# Side-chain changes in a minibinder for a DUF4424 protein

Target, a DUF4424 domain-containing protein from Moraxellaceae: MDIKTQLFLLTCAFSPLVFANDSTGYVGTGGIQYLKNKNIAMQSEDLFISKKLIKVDYLYKNLSANDVEETVVFPLPAVESFMDSDFARTDTLIKSFKIVANGQNVAYQTHVRAFMQPLKKSGETDWDAKALDVTNAMKECGLSDQELQSPWTQKIDRQLINKKIFNCQNPQIKSLLKGTQYEDEINWSAQVIYSWKQKFKANSITRIQHQYKPLVGGSVALFDTDENKVFCMDQQFKQGLKKSNAEHAPYSALSYILTTGANWAKPIENFKLTVERDPGELVSFCWKGKVTKLSPTRFQMVEKNFVPKQDIDIIFVPVKH

Starting binder, 63 residues: MKIEIKVVPDPRSPRGSDPRVDLVVRVYDEEGLRLYRRSAVPASKAPEELEIVKDLVRRGYYL

Modelled complex:
Amino acid sequence: MDIKTQLFLLTCAFSPLVFANDSTGYVGTGGIQYLKNKNIAMQSEDLFISKKLIKVDYLYKNLSANDVEETVVFPLPAVESFMDSDFARTDTLIKSFKIVANGQNVAYQTHVRAFMQPLKKSGETDWDAKALDVTNAMKECGLSDQELQSPWTQKIDRQLINKKIFNCQNPQIKSLLKGTQYEDEINWSAQVIYSWKQKFKANSITRIQHQYKPLVGGSVALFDTDENKVFCMDQQFKQGLKKSNAEHAPYSALSYILTTGANWAKPIENFKLTVERDPGELVSFCWKGKVTKLSPTRFQMVEKNFVPKQDIDIIFVPVKH
Amino acid sequence: MKIEIKVVPDPRSPRGSDPRVDLVVRVYDEEGLRLYRRSAVPASKAPEELEIVKDLVRRGYYL
């Protein structure tokens, strides 16, 4: 049986960098990158997650007698170029990112990087390998910074970009396209990365706050599959969908990387997570501890001496439309 | 407003036995393109799932 495709071929449901299990085409939302210095403890974390805004308030303690200065990198998940993630817009996302340290705005750099997967010796794409940063090679192919930054918008001529890449003479790009027969088979991803220098004063607390409008993934329709087990949709949740005739509704999804919190010097002394949904939605996520409903739309988890062992994946399903 | 429903090959589809396709809904409105995607659907199940998606469009879920 042969099913033919239409225009805007979405050759890249490639999500191994974002999802271990090739789930429903959403991208995870990043947390603060690792600090290699094991003298910094995350004393507290107050995390707020919604589809419209993510906010976090950290207290870090430098346990050592020396000041520590690190470059902090905050990468957002890579997103397939073209045919946009479409619940989020790159320009809105970039404009929304803010960092405040000890009450002062922090200057930071915004980077947009491009990636391609390497090839196996067989010539097929190695989806398990670390993606190669091809940003400079793509610029040599004639891609502008705007084309790299905004692959998710209708302002970009996708056919022109594919032609630029396909006909590129850059040796790295030619090598990576060796098995590619058609311009619309080109798979690459773009990633927004924030970076700044952060001083952690010796024997002191540093308060870091940031917020941004997250990338929101989703799917055309909900099906009960193994990939969706990460949302812990129990029978009560499924009955709620059935009663609202929403068993196959389109859905939104967020992922947040909590496990980086395990890379600090000590367990997080005080951890709080609040999840907010829109009215007219049902929400589901996995949590081993107690979940407290603060209001019809807000759910809170509080933990002491917390070592996050799993990231969180949250599904939002509209049941009134 | 314009809504398109597309079935496209999944780039990671295994050859030969049970090919995989992606279901894509594209919504064009004043603010631009919104894209909904369900990846790696067995081709044998795509007709059934496509009918569900068409029903969701008729019910206004993507507006």

The binder starts with its helix, two strands and C-terminal loop against target residues Ser219 to Phe223 and Asn245 to Pro250, with His321 alongside. Another binder loop reaches the target's Trp127. All structures and binding effects here are computed, not measured. Each variant is made from, and compared with, the working design, meaning the best so far.

## The C-terminus, the loop at 12 and the strands

Changing leucine 63 to aspartate is predicted to favor binding. Neither side chain keeps hold of the target from the binder's C-terminus, so direct contacts do not explain the gain. The binder shifts, and its Arg37 gains a hydrogen bond to the backbone of target Met83. Asp63 is carried forward.

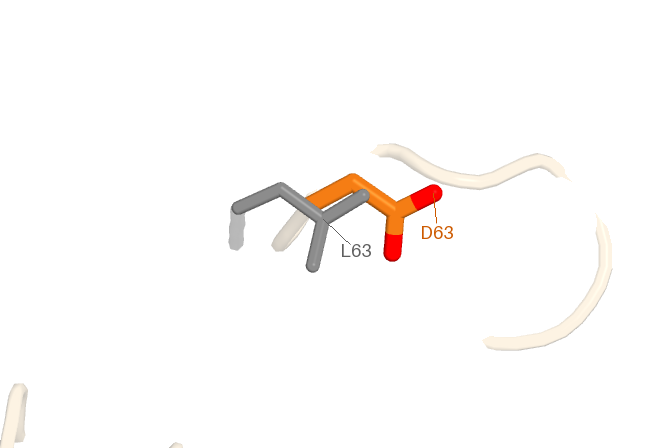
Leucine 63 to aspartate, with the old side chain gray and the new one orange; target residues, blue in the close-ups, are too distant to appear here. Only one of the repeated predictions is pictured each time, with dashes for its possible hydrogen bonds; the discussion ignores those that don't recur across predictions.

Introduced together, arginine 12 to tryptophan, valine 24 to isoleucine and leucine 35 to valine impair modelled binding. Binder loop position 12 trades a salt bridge with target Glu80 for contact with Phe82 and Asn187, while the two strand positions keep their partners. The binder moves, and its Arg37 loses hydrogen bonds to the target backbone. The lost charge may matter, but no change is isolated, and none is kept.

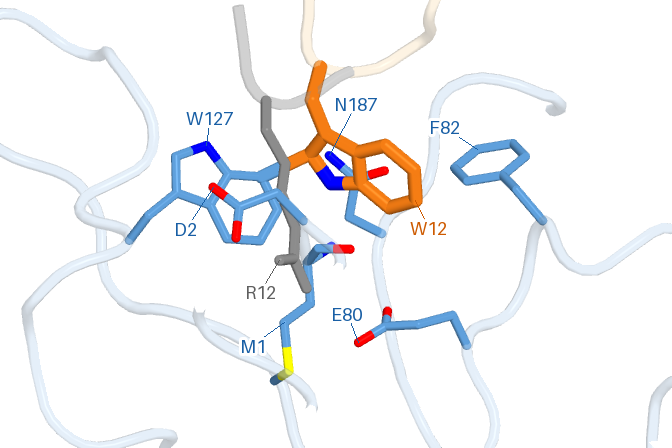
Arginine 12 to tryptophan, with target Glu80, Phe82, Trp127 and Asn187.

## The helix and the loop that follows it

When glutamate 49 is changed to aspartate, predicted binding stays about the same. Both acids rest against target Phe223 from the binder's helix, despite a shift in pose, suggesting that this contact tolerates a shorter side chain. Glu49 stays.

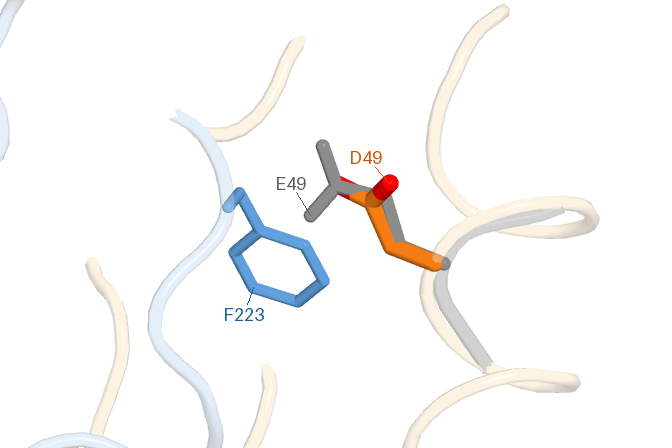
Glutamate 49 to aspartate beside target Phe223, with the old binder overlaid on the new pose.

With tyrosine 61 changed to phenylalanine, the binder is expected to outbind the working design. This loop residue gives up a hydrogen bond to the backbone of target Asn245. As the binder resettles, the ring keeps Ala249, Pro250 and His321 as target partners and adds Ala246. This largely nonpolar patch probably suits a ring without a hydroxyl. Phe61 is adopted.

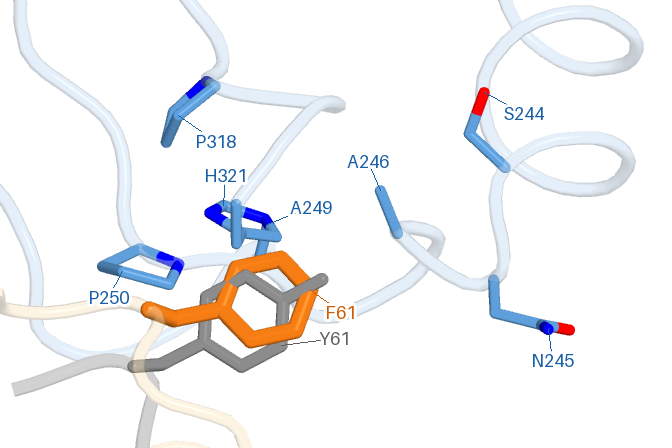
Tyrosine 61 to phenylalanine, with target Asn245, Ala246, Ala249, Pro250 and His321.

Leucine 56 to asparagine, in the binder's helix, favors binding in the model. Leucine lies against target Ala221, His248, Ala249 and Pro250. Asparagine retains the Pro250 contact and hydrogen-bonds to the backbone of target Val220 and His248. Satisfying those polar groups appears to outweigh the lost packing, which includes binder Ile52 against target His248. Asn56 joins the working design.

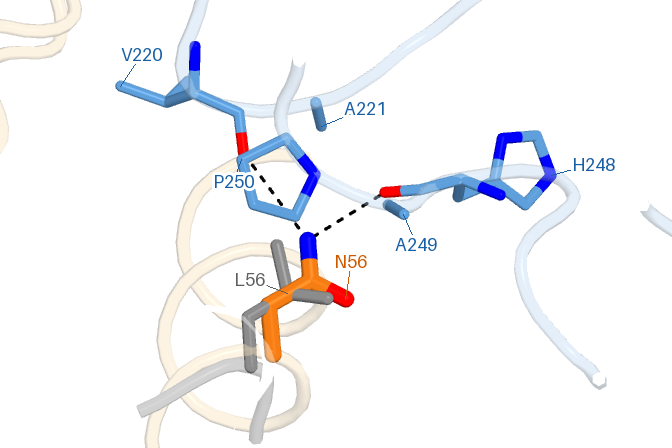
Leucine 56 to asparagine, with target Val220, Ala221, His248, Ala249 and Pro250.

Swapped into the working design, glutamate 49 to glutamine leaves computed binding essentially unaltered. The amide sits against target Phe223 as the acid does, so the charge seems dispensable. The change is not taken up here.

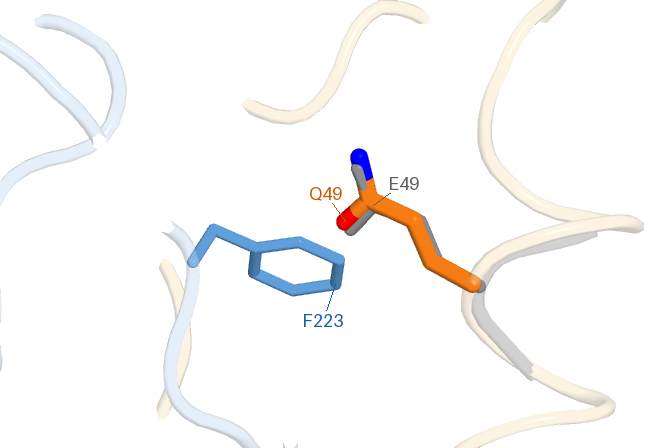
Glutamate 49 to glutamine beside target Phe223.

When arginine 34 to lysine, isoleucine 52 to threonine and arginine 59 to asparagine are applied, binding is predicted to weaken. Binder strand position 34 only grazes the target either way. In the helix, Thr52 keeps target Phe223 and adds His248, but Asn59 loses arginine's packing and hydrogen bond with target Asn245. That shorter reach is a plausible cause, though the effects cannot be separated. The variant is dropped.

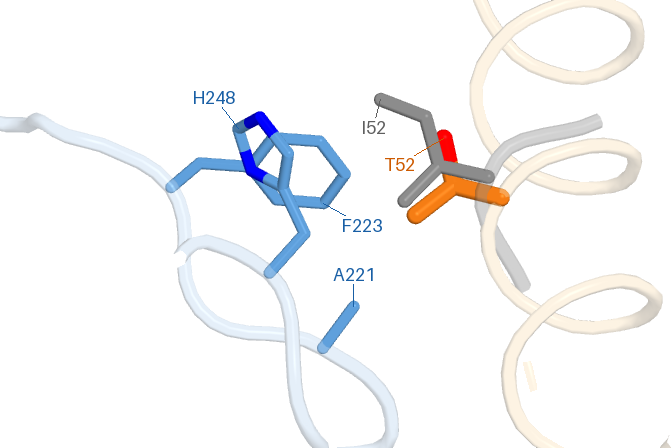
Isoleucine 52 to threonine, with target Ala221, Phe223 and His248.

## The loop at 12 to 15 and the third strand

With arginine 12 changed to lysine, the binder roughly matches the working design in predicted binding. Lysine preserves the salt bridge to target Glu80 and the contact with Trp127. An extra bridge to target Asp22 and contact with Phe82 bring no clear benefit. Arg12 stays.

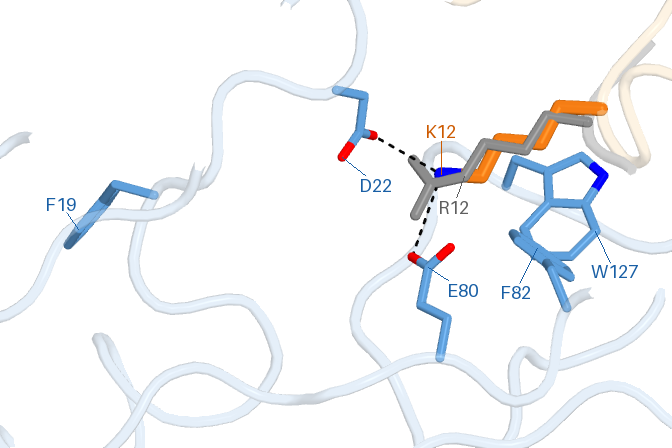
Arginine 12 to lysine, with target Asp22, Glu80, Phe82 and Trp127.

Arginine 37 to phenylalanine, in the binder's third strand, disfavors modelled binding. Arginine hydrogen-bonds to the backbone of target Asp84, and its main chain pairs with target Gly218. Phenylalanine instead lies against target Gly218, Ser219, Val220 and Pro250 in a shifted pose. The new packing apparently fails to repay the lost polar bonds, and Arg37 is retained.

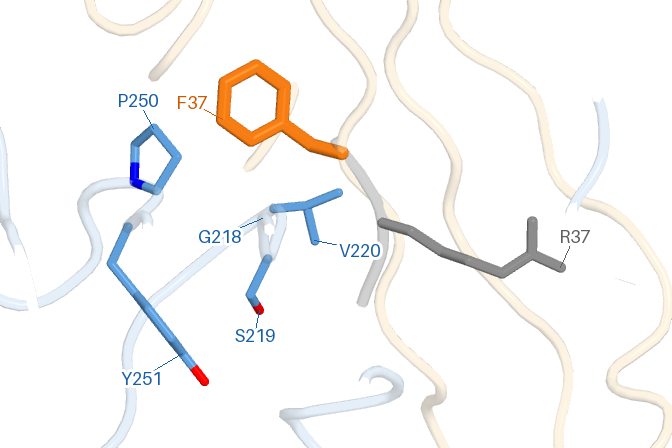
Arginine 37 to phenylalanine, with target Gly218, Ser219, Val220 and Pro250, and the old binder overlaid on the new pose.

Placed in the working design, arginine 12 to histidine impairs predicted binding. The ring touches target Phe82 and Trp127, but the Glu80 salt bridge disappears. Histidine is mostly uncharged at neutral pH, and alongside the lysine and tryptophan variants this suggests that position 12 benefits from a positive charge. Arg12 again stays.

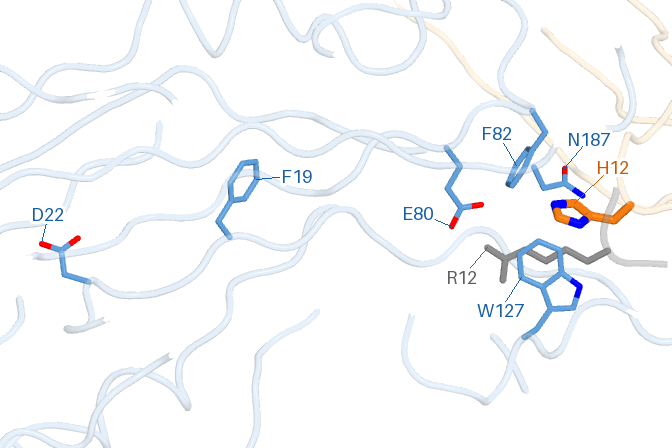
Arginine 12 to histidine, with target Asp22, Glu80, Phe82 and Trp127.

When arginine 15 to lysine, serine 39 to alanine and glutamate 49 to glutamine are combined, binding is expected to strengthen. In the binder's loop, Lys15 settles against target Glu124, which arginine only brushes. Strand position 39 gives up backbone pairing with target Ser23 and now skims Ser219, Val220 and Phe223, while binder Gln49 stays on Phe223. The binder repositions, its Asp29 forming a salt bridge with target Arg89 and its Tyr36 moving from target Gly218 and Ser219 to Asp84 and Ser85. Gln49 alone is neutral in the earlier variant, but no single change can be credited here. All three are carried forward.

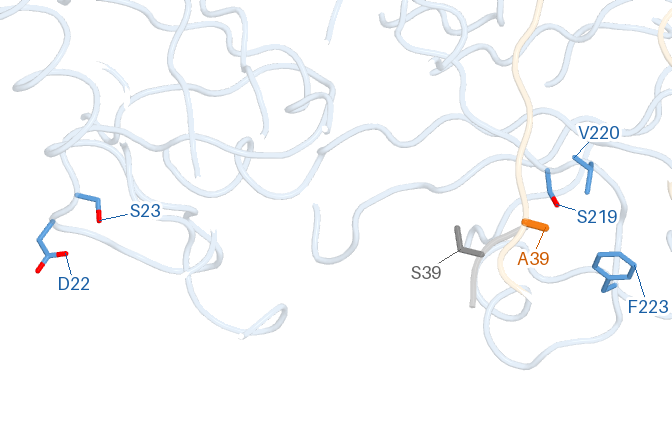
Serine 39 to alanine, with target Asp22, Ser23, Ser219, Val220 and Phe223.

## The strands, nearby loops and C-terminal loop

With glycine 32 to tyrosine, arginine 34 to tyrosine and phenylalanine 61 to histidine in place, the binder is predicted to underperform the working design. Binder Tyr32 leans on target Arg89, which glycine hardly reaches, and the salt bridges from binder Asp29 and Glu31 to that arginine vanish. Strand position 34 remains marginal. Binder His61 keeps target Pro250 and His321 but loses Ala246, Ala249 and Pro318. Either set of losses could contribute, and the variant is set aside.

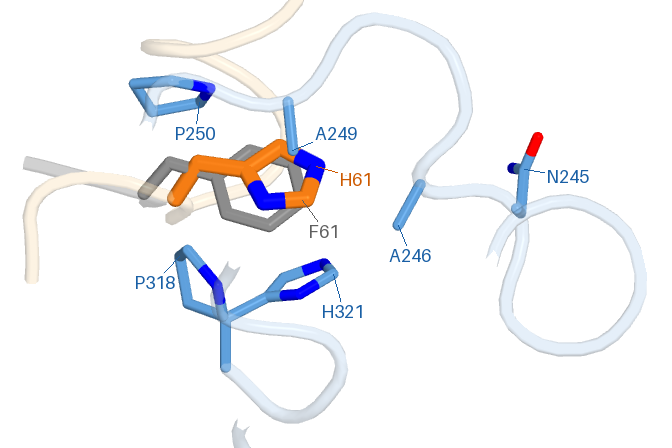
Phenylalanine 61 to histidine, with target Ala246, Ala249, Pro250, Pro318 and His321.

Leucine 23 to phenylalanine, in the binder's second strand, strongly disfavors computed binding. The ring presses on target Val220 and Phe223, which leucine only grazes, yet the salt bridges to target Arg89 are lost, as is binder Tyr36's contact with target Ser85. Extra bulk here may disturb the fit elsewhere. Leu23 stays.

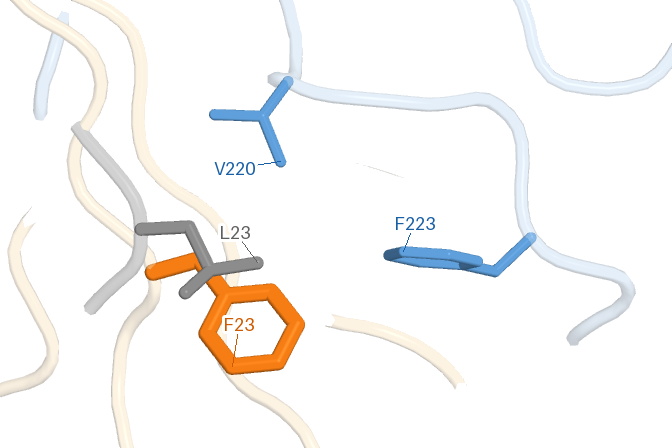
Leucine 23 to phenylalanine, with target Val220 and Phe223.

Swapped into the working design, phenylalanine 61 to valine sharply impairs predicted binding. Valine keeps only target Pro250, losing Ala246, Ala249, Pro318 and His321. Being nonpolar seems insufficient without the ring's reach and breadth. Phe61 is retained.

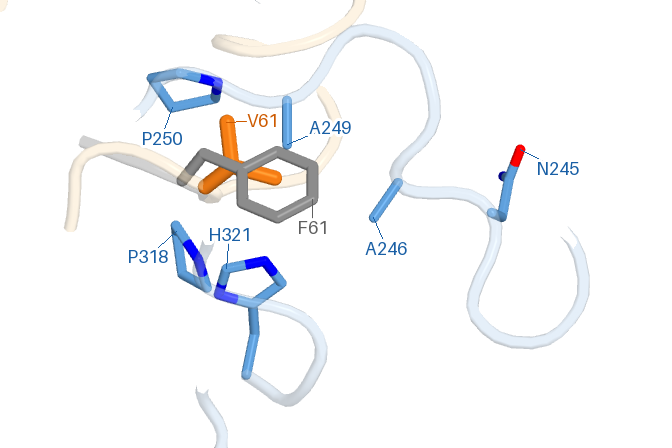
Phenylalanine 61 to valine, with target Ala246, Ala249, Pro250, Pro318 and His321.

When lysine 15 to tryptophan, leucine 33 to methionine and valine 41 to phenylalanine are applied, modelled binding weakens. In the binder's loops, Trp15 adds contact with target Gly123 and a main-chain hydrogen bond to Glu124, and position 33 moves from target Asp84 to Asp86. On the third strand, Phe41 loses valine's contact with target Phe223. The pose changes, and binder Asn56 loses its bond to target Val220. The cause cannot be assigned to one change, and none is kept.

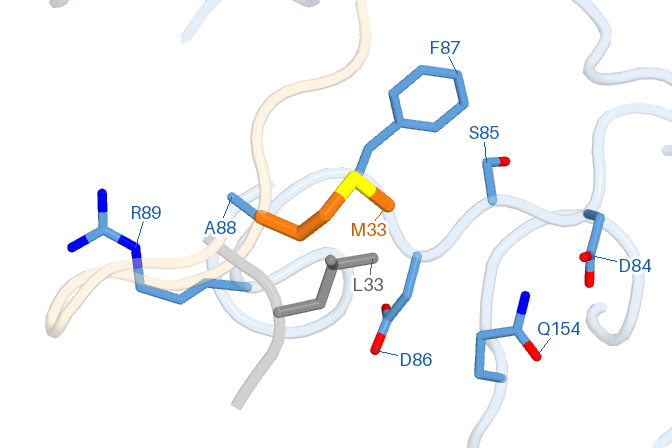
Leucine 33 to methionine, with target Asp84 through Arg89 and Gln154.

With glycine 60 changed to histidine, the binder is predicted to fall far short of the working design. Glycine scarcely meets target His321, whereas histidine lies against both it and Pro250. However, binder Arg37 loses hydrogen bonds to target Gly217 and Ser252, and binder Arg59 loses its bond to target Asn245. Glycine may permit a loop shape that supports these bonds. Gly60 stays.

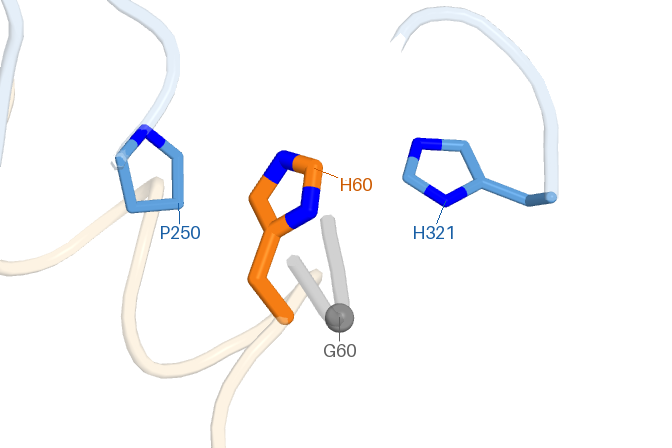
Glycine 60 to histidine, with target Pro250 and His321.

## The whole interface

The best design carries Lys15, Ala39, Gln49, Asn56, Phe61 and Asp63. Its predicted binding is far better than the starting binder's, and its interface is modelled with confidence.

Final sequence: MKIEIKVVPDPRSPKGSDPRVDLVVRVYDEEGLRLYRRAAVPASKAPEQLEIVKDNVRRGFYD

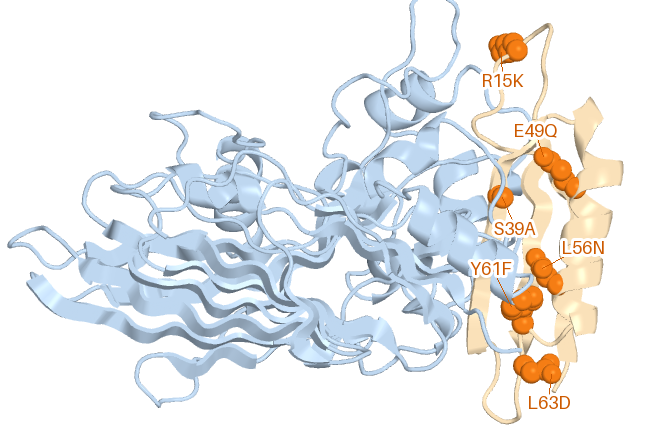
The final complex, with the target pale blue, the binder pale orange and side chains that differ from the start as orange spheres.

The predictions favor a nonpolar aromatic ring at binder position 61 for the patch around target Pro250, a small amide at 56 for the backbone of target Val220 and His248, and a long, positively charged side chain at 12 for target Glu80. They also favor arginine over phenylalanine at 37, where it ends up hydrogen-bonding to target Gly217, Tyr251 and Ser252.

Other contacts in the favored design are not tested individually. Binder Val25 and Val53 cover target Val220, binder Val41 and Ile52 meet target Phe223, binder Arg59 reaches target Asn245, and binder Asp29 and Glu31 pair with target Arg89. Binder position 49 accepts an acid or an amide, and Asp63 is favored without a lasting contact.

The predictions argue against bulky rings at binder positions 23 and 60, a small side chain at 61, and loss of the charge at 12. Added packing tends not to pay when it costs hydrogen bonds or salt bridges elsewhere in the interface.